# Tuning an antibody Fv against CciR

The target is CciR, a protein from the Burkholderiaceae, and this sequence may be just one domain of it: MAYLISAQFHFELHRLALVPSRRAAHLLTPRQLECLTWVARGKTSAEIGEILGCSRYTVDYHIEEAMEALNIRSRTAAAVHATVQGIIKP

The binder is an antibody Fv, which starts as: VH: QVQLQQPGAELVKPGASVKLSCKASGYTSDVDAMHWVKQRPGRGLEWIGRIDLDTGRPAYNEKFKSKATLTVDKPSSTAYMALSSLTSADSAVYYCARELFTKEGPPFYWGQGTTLTVSS VL: QAVVTQESALTTSPGETVTLTCRSSTGAVTESHYANWVQEKPDHLFTGLIGGTSYRVPGVPARFSGSLIGDKAALTITGGQTEDEAIYFCALQYGVRSVFGGGTKLTVL

Predicted complex (target, then binder):
């Protein structure tokens, strides 16, 4: 049952063209993609800031802009969406 | 020093449109945003929207989505707010406020405001 | 549509500590709301004081501090001065959008 549901979900994603799109990549800046990649790896904004050499406020700004561009209200959901769509590779 | 230059006043007729400017100078930052704020006497401050000064991507207060259009001219570091279909309710002081994203935090710097008078 | 609420007026005296609060209609104010505090003095002079809950803008006197207290954002003025008589606005961020409170008129007698 779980395998069949997962396979059907993947098929619907491909059918709806929700897997990597050059349009989706164009919606996000390189820095936004970078921040979401680290979110997908389970890092906090403070940790991402240390990694990237910027403040946690800068990281949060990038993540919020990415969330707005993707029309997603949760940073975890945005990271998951970007991963499933192939926009980022954590 | 961060400075924001706004025209002091604009006088326009009802039904017209106006484009208010806000020129930013001082710091160069990889990421910053320009906010626009309306103030009428006795009505406090209303956030109109913000625009990312690098990408030009705006975000709006829903109340102002059909009234205001935010743009930026990156070479001149000038943000613009166009207001359409002006009525007396649009008479107000309009501020730009620049949010910088520094390593230490996100300081805000405010312009002196433009007084817009919509007069028949 | 969120409503941000502040005390309409507060009175203090020189040397006293006063705390202004900023409440969200949506629930507790958190670090994700990036509370901002701005001071309005006569002739529409606006000065940013605090960004991102607690970051003091360069040049702002150390007597101004920002924090979260209970379910609210707070601006604390430690050892208030007569020149601190002003209107203080907070703004809370909800995603990419911001909402201002109604402002607190602080009187220093």
């Amino acid at each position: 049952m779980a395998y069949l549901i997962s396979a059907q979900f993947h098929f619907e994603l491909h059918r709806l063209a929700l897997v990597p799109s050059r349009r989706a990549a164009h919606l996000l800046t390189p820095r936004q993609l970078e921040c979401l990649t680290w979110v997908a790896r389970g890092k906090t904004s403070a940790e991402i800031g240390e990694i990237l050499g910027c403040s946690r406020y800068t990281v949060d700004y990038h993540i919020e802009e990415a969330m707005e561009a993707l029309n997603i209200r949760s940073r975890t959901a945005a990271a998951v969406h970007a991963t499933v769509q192939g926009i980022i590779k954590p | 020093q961060v400075q924001l230059q706004q025209p002091g006043a604009e006088l326009v007729k009802p039904g017209a449109s106006v484009k208010l400017s806000c020129k930013a100078s001082g710091y160069t930052s990889d990421v910053d945003a320009m906010h626009w704020v309306k103030q009428r006497p006795g009505r406090g401050l209303e956030w109109i929207g913000r625009i990312d000064l690098d990408t030009g991507r705006p975000a709006y207060n829903e109340k102002f989505k059909s009234k205001a259009t935010l743009t930026v001219d990156k070479p001149s570091s000038t943000a613009y707010m166009a207001l359409s279909s002006l009525t007396s309710a649009d008479s107000a002081v309009y501020y730009c406020a620049r949010e910088l994203f520094t390593k230490e935090g996100p300081p805000f710097y405010w312009g002196q405001g433009t007084t817009l008078t919509v007069s028949s | 549509q969120a409503v941000v609420t502040q005390e309409s007026a507060l009175t203090t005296s020189p040397g006293e500590t006063v705390t202004l609060t900023c409440r969200s209609s949506t629930g507790a104010v958190t670090e994700s709301h990036y509370a901002n505090w701005v001071q309005e003095k006569p002739d529409h002079l606006f000065t940013g004081l605090i960004g991102g809950t607690s970051y003091r803008v360069p040049g702002v006197p150390a007597r101004f501090s920002g924090s979260l207290i209970g379910d609210k954002a707070a601006l604390t003025i430690t050892g208030g001065q007569t020149e601190d008589e002003a209107i203080y606005f907070c703004a809370l961020q909800y995603g990419v959008r911001s909402v201002f409170g109604g402002g607190t008129k602080l009187t220093v007698l």

The site is mostly helical, running from Arg56 to Ala69 with loops on either side. It includes two aromatic rings, Tyr57 and Tyr61, and the acidic Asp60, Glu64, Glu65 and Glu68.

Binder residues carry H: or L: for the heavy or light chain, numbered sequentially along each, and target residues have no prefix. All structures and binding outcomes here are computer predictions, not measurements. Each mutant is made from the incumbent, the best design so far, and compared with it.

## L:Gly95 to Arg and L:Val96 to Arg

In CDR-L3, L:Gly95 grazes Glu64, while L:Val96 packs against Glu64 and Glu68. How should this mutant rank against the starting design?

Above it in predicted binding, so both mutations are kept. L:Arg96 packs on Glu64, and L:Arg95 sits near the like-charged Arg73. Added positive charge plausibly suits the acidic patch, though neither arginine forms a salt bridge here and their effects are not separated.

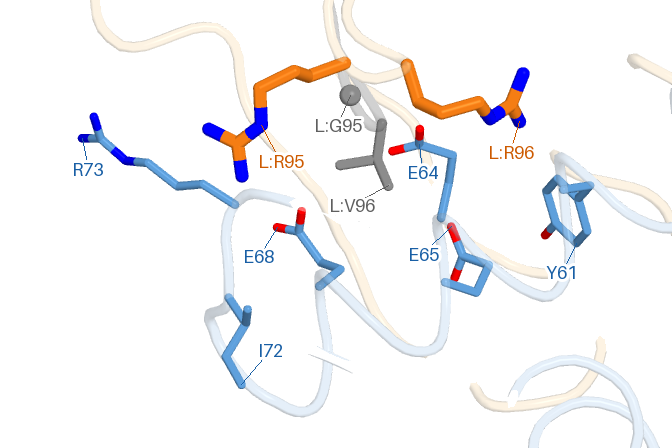
L:Gly95 to Arg and L:Val96 to Arg near Glu64, Glu68 and Arg73, with old side chains gray, new ones orange and target residues blue. Only one of the repeated predictions is pictured each time, with dashes for its possible hydrogen bonds; the text goes by what most predictions agree on, which may be fewer bonds.

## H:Phe101 to Tyr

H:Phe101, in CDR-H3, rests against Tyr57, Thr58 and Tyr61. Is adding a hydroxyl bad news for binding?

Yes, predicted binding suffers. Tyrosine touches the same three residues, but the backbone hydrogen bond from L:Gly52 to Tyr57 disappears. The longer side chain may disturb the fit around Tyr57.

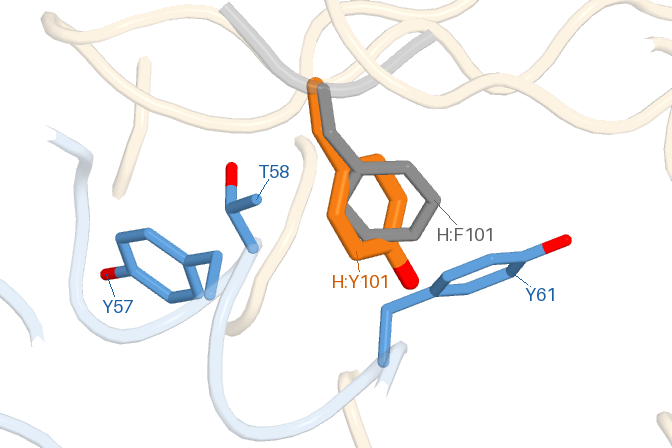
H:Phe101 to Tyr beside Tyr57, Thr58 and Tyr61.

## H:Lys103 to Met and H:Phe108 to Tyr

Both lie in CDR-H3, where H:Lys103 brushes Gly53 and Ser55 and H:Phe108 has no lasting target contact. How does this mutant fare?

It is predicted to fare worse. Methionine packs on Gly53 and Cys54, while the tyrosine stays clear of the target. These contacts do not explain the decline.

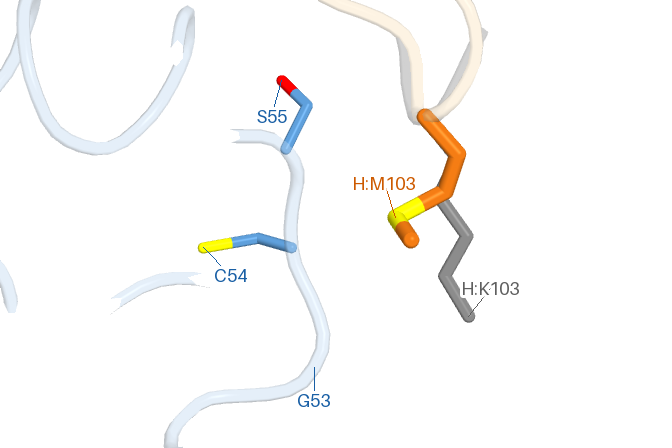
H:Lys103 to Met beside Gly53, Cys54 and Ser55.

## H:Asp52 to Gly and H:Pro58 to Ile

In CDR-H2, H:Asp52 hydrogen-bonds to Tyr61 despite lying near the like-charged Glu65, and H:Pro58 only skims Glu68. Could these mutations tighten the hold?

No, the modelled hold is far looser. Glycine hardly reaches Tyr61, and isoleucine finds no stable partner. Losing the hydrogen bond probably hurts, but adding a glycine and removing a proline could also make the loop floppier.

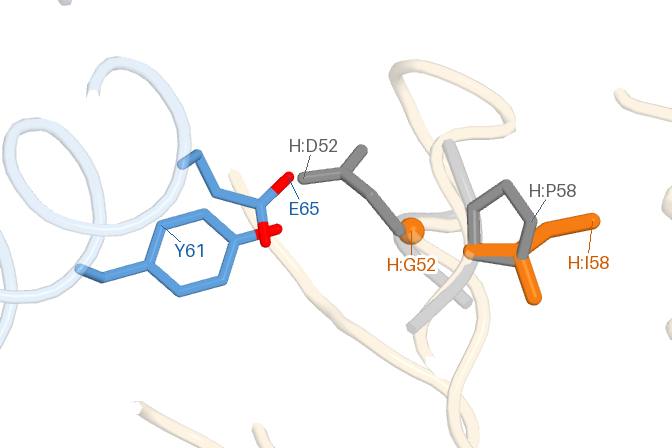
H:Asp52 to Gly and H:Pro58 to Ile, with Tyr61 and Glu65.

## L:Arg96 to Lys

L:Arg96 lies against Glu64, and lysine would keep its charge. Is this mutant predicted to be the better binder?

No, it is predicted to be far worse, and it cannot be placed reliably on the target. Positive charge alone seems insufficient. Arginine's flat, branched tip may fit better, but without a trustworthy pose the cause is uncertain.

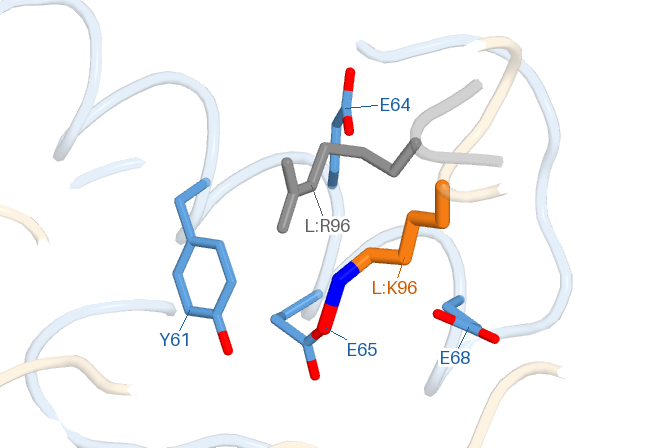
L:Arg96 to Lys near Glu64, Glu65 and Glu68.

## H:Arg57 to Lys

H:Arg57, in CDR-H2, packs on Glu68 and Ala69 and hydrogen-bonds to the backbone of Leu27. Would the lysine mutant lose grip?

Yes, its grip is expected to loosen. Lysine forms a salt bridge with Glu65 but gives up the arginine's contacts, and H:Phe101 slips off Thr58. One ion pair apparently cannot make up for that broader fit.

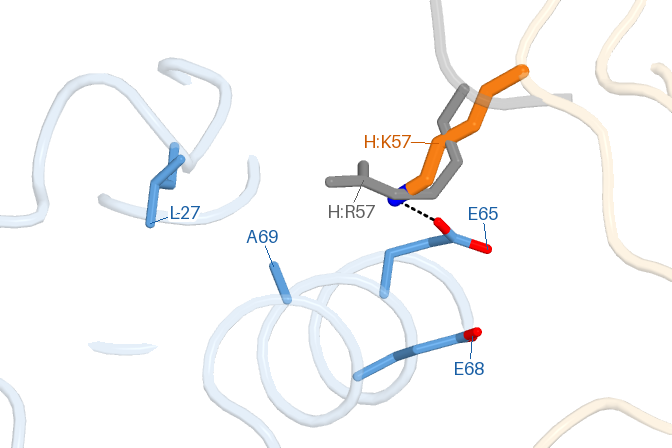
H:Arg57 to Lys with Leu27, Glu65, Glu68 and Ala69.

## H:Gly105 to Pro and L:Arg95 to Gly

H:Gly105, in CDR-H3, lightly touches Tyr57, and L:Arg95 lies near Arg73. Where does this mutant rank?

Level with the incumbent in predicted binding, so neither mutation is kept. Proline grazes Ser55 and glycine grazes Glu64. H:Glu99 gains a hydrogen bond to Tyr57, while other links, including L:Glu31's salt bridge with Arg56, are lost. The tie hints that L:Arg96 matters more than L:Arg95, although the proline clouds the comparison.

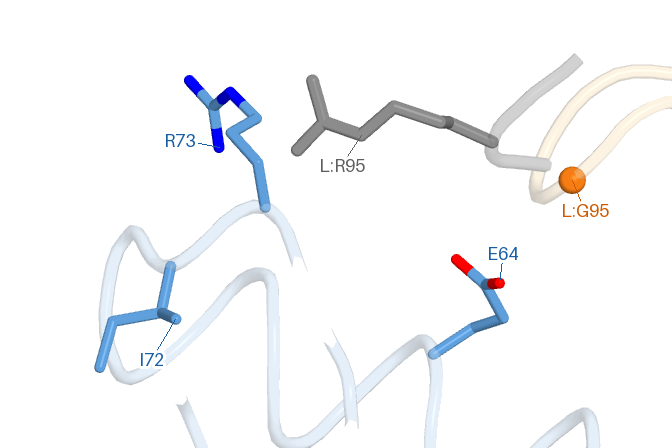
L:Arg95 to Gly near Glu64, Ile72 and Arg73.

## L:Arg95 to Gln and L:Arg97 to Lys

L:Arg95 is still close to Arg73, and L:Arg97, in the same loop, forms a salt bridge with Glu68. Do these mutations spell trouble?

Yes, computed binding drops. Glutamine removes the like-charge pairing but scarcely meets Arg73, and lysine makes no sustained contact. The lost bridge to Glu68 is a plausible cause, though neither mutation is tested alone.

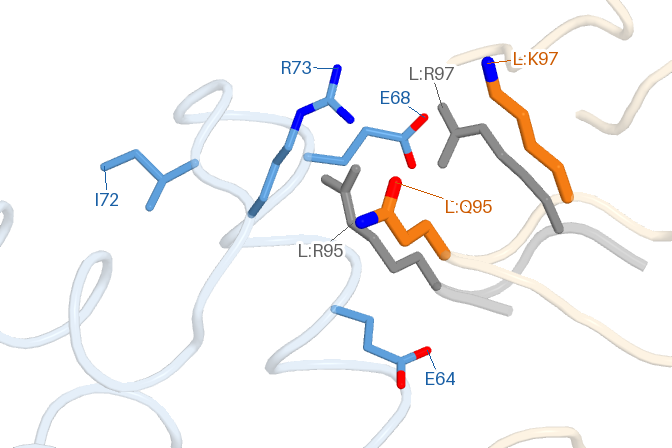
L:Arg95 to Gln and L:Arg97 to Lys near Glu64, Glu68 and Arg73.

## H:Ala33 to Leu and H:Phe101 to Tyr

H:Ala33, in CDR-H1, packs on Tyr61, which H:Phe101 also touches along with Tyr57 and Thr58. How does this combination compare with the incumbent?

It is predicted to fare better, and both mutations carry forward. Each position keeps its partners. L:Arg95 gains a salt bridge with Glu64 and L:Arg96 one with Glu65, while L:Arg97 loses its bridge to Glu68. Since the tyrosine alone was unfavorable in the same incumbent, leucine appears to make the difference, probably by covering more of the Tyr61 ring.

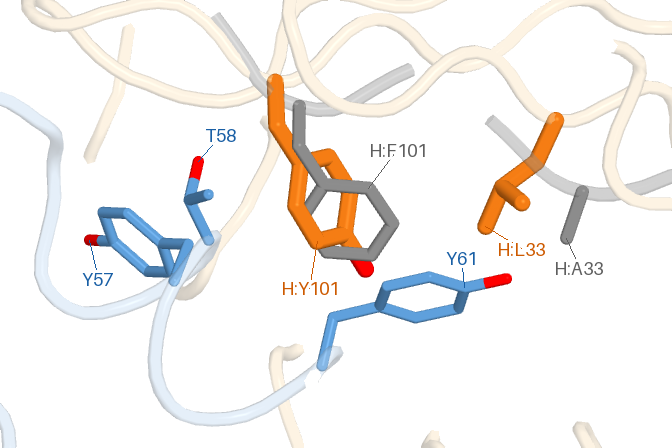
H:Ala33 to Leu and H:Phe101 to Tyr beside Tyr57, Thr58 and Tyr61.

## H:Tyr101 to His

H:Tyr101 leans on Tyr57, Thr58 and Tyr61. Could a smaller ring give a tighter hold?

Yes, the predicted hold is tighter, and this mutant becomes the incumbent. Histidine still packs on Tyr57 and now hydrogen-bonds to Thr58, although it leaves Tyr61 and H:Thr102 loses its backbone bond to Ser55. A compact polar ring seems to suit both an aromatic neighbor and a hydroxyl.

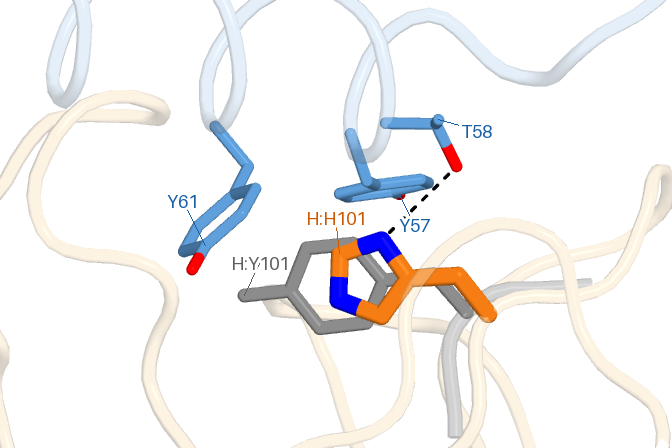
H:Tyr101 to His beside Tyr57, Thr58 and Tyr61.

## H:Asp52 to His and H:Pro106 to Ile

H:Asp52 hydrogen-bonds to Tyr61, and H:Pro106, in CDR-H3, sits against Tyr57. Does this mutant come out as the better binder?

No, it is predicted to be worse. Both new residues pack on those same tyrosines, but the bond to Tyr61 is gone. H:His101 also leaves Tyr57, and the salt bridges to Arg56 and Glu64 break. Extra bulk may shift the interface, and either mutation could be responsible.

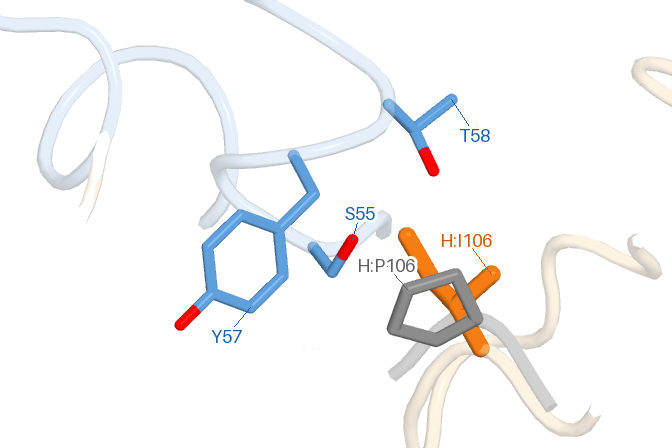
H:Pro106 to Ile near Ser55, Tyr57 and Thr58.

## L:Tyr34 to Leu

L:Tyr34, in CDR-L1, packs on Tyr57 and Asp60 and hydrogen-bonds to the latter. Would leucine cost the binder some grip?

No, the modelled grip stays about the same, and the incumbent stands. Leucine keeps only the Tyr57 packing, which suggests that the bond to Asp60 contributes little.

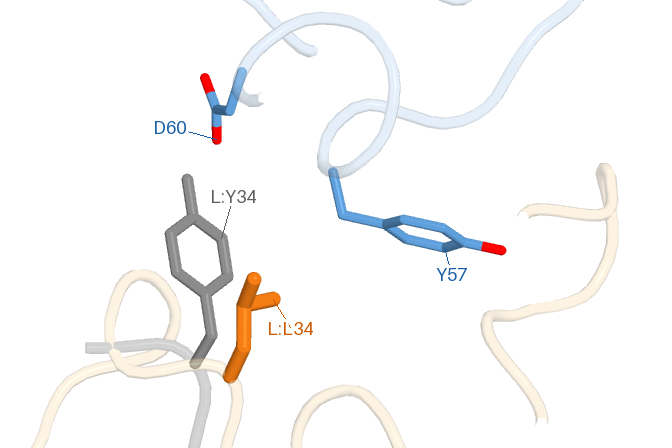
L:Tyr34 to Leu beside Tyr57 and Asp60.

## L:Glu31 to Gln and L:Gly52 to Leu

L:Glu31, in CDR-L1, forms a salt bridge with Arg56, and the backbone of L:Gly52, in CDR-L2, hydrogen-bonds to Tyr57. How should this mutant be ranked?

About even with the incumbent in predicted binding, so it is set aside. Glutamine keeps only faint contact with Arg56. Leucine packs on Tyr57, which gains hydrogen bonds from H:Glu99 and L:Gln93. The gains may simply offset the losses.

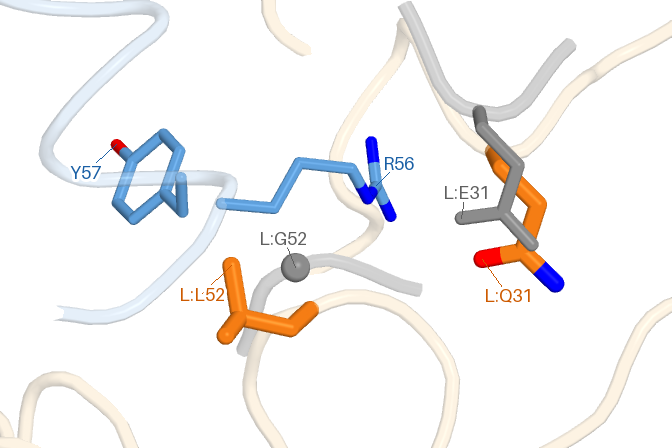
L:Glu31 to Gln and L:Gly52 to Leu beside Arg56 and Tyr57.

## H:His101 to Glu and L:Ser54 to Trp

H:His101 packs on Tyr57 and bonds to Thr58, while L:Ser54, in CDR-L2, just reaches Tyr57. Are these mutations bad news?

Yes, binding is predicted to weaken. Glutamate keeps a hydrogen bond to Thr58 but leaves Tyr57, and tryptophan does not settle on the target. L:Gly52 loses its bond to Tyr57, though H:Glu99 gains one. Position 101 may need a ring as well as polarity, but the tryptophan could share the blame.

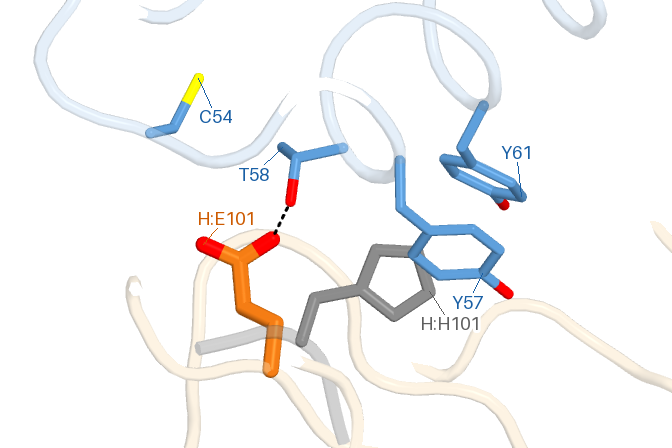
H:His101 to Glu with Tyr57, Thr58 and Tyr61.

## L:Tyr34 to Asp and L:Arg95 to Trp

L:Tyr34 contacts Tyr57 and Asp60, and L:Arg95 packs and pairs with Glu64. How does this mutant do?

About equally in the prediction, so the incumbent remains. Aspartate forms a salt bridge with Arg56. Tryptophan spreads across Glu64, Met67, Glu68 and Arg73 and hydrogen-bonds to Glu68, while L:Arg96 stops packing on Glu64. The wider footprint may only compensate for the contacts given up.

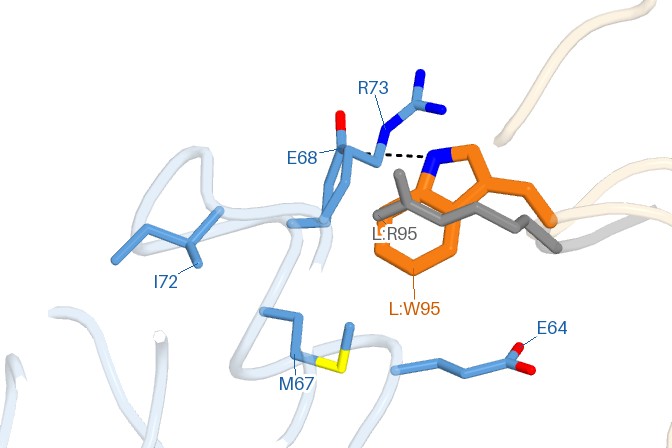
L:Arg95 to Trp among Glu64, Met67, Glu68 and Arg73.

## H:Leu33 to Phe and L:Arg96 to Asn

H:Leu33 packs on Tyr61. L:Arg96 now packs on Glu64 and Glu68 and forms salt bridges with Glu65 and Glu68. Could this mutant hold on more tightly?

No, its predicted hold is much looser, and no dependable pose emerges. Short, neutral asparagine cannot make those salt bridges, and phenylalanine might crowd Tyr61, but neither explanation can be confirmed.

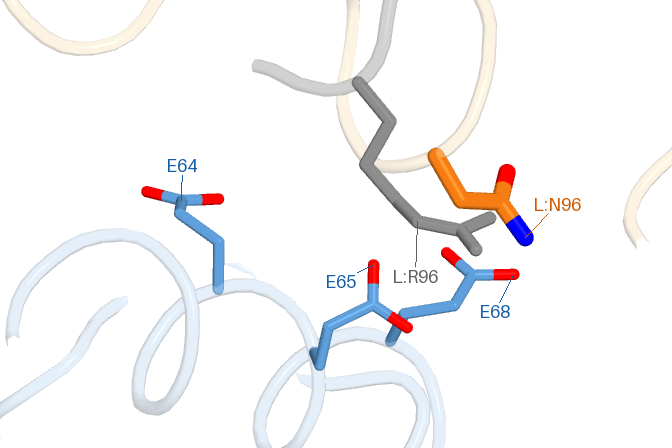
L:Arg96 to Asn near Glu64, Glu65 and Glu68.

## The resulting design

The best design carries H:Ala33 to Leu, H:Phe101 to His, L:Gly95 to Arg and L:Val96 to Arg. It is predicted to bind far better than the start, with a confidently modelled interface.

Its sequence is: VH: QVQLQQPGAELVKPGASVKLSCKASGYTSDVDLMHWVKQRPGRGLEWIGRIDLDTGRPAYNEKFKSKATLTVDKPSSTAYMALSSLTSADSAVYYCARELHTKEGPPFYWGQGTTLTVSS VL: QAVVTQESALTTSPGETVTLTCRSSTGAVTESHYANWVQEKPDHLFTGLIGGTSYRVPGVPARFSGSLIGDKAALTITGGQTEDEAIYFCALQYRRRSVFGGGTKLTVL

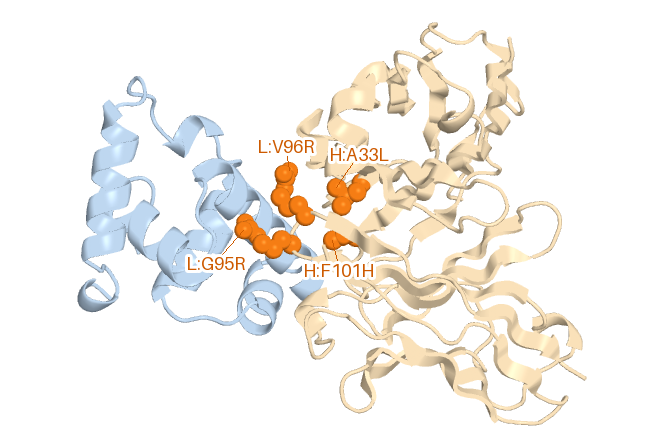
The final complex, with the target pale blue, the binder pale orange and side chains that differ from the start as orange spheres.

## What does CciR want from a binder?

The predictions favor arginines facing Glu64, Glu65 and Glu68. L:Arg96 appears central, supported by H:Arg57 and H:Arg50, which both pair with Glu65 in the final model.

Around Tyr61, they favor a medium-sized hydrophobic side chain, H:Leu33, and the hydrogen bond from H:Asp52. At H:101, they favor histidine, a small ring that both packs on Tyr57 and bonds to Thr58. L:34 is more forgiving, and so, apparently, is L:95.

The predictions argue against lysine in place of arginine at L:96 or H:57, and against tyrosine at H:101. Replacing H:Asp52 also looks risky, though it was only tried alongside other mutations. Extra contacts do not reliably improve predicted binding when they come at the expense of existing ones.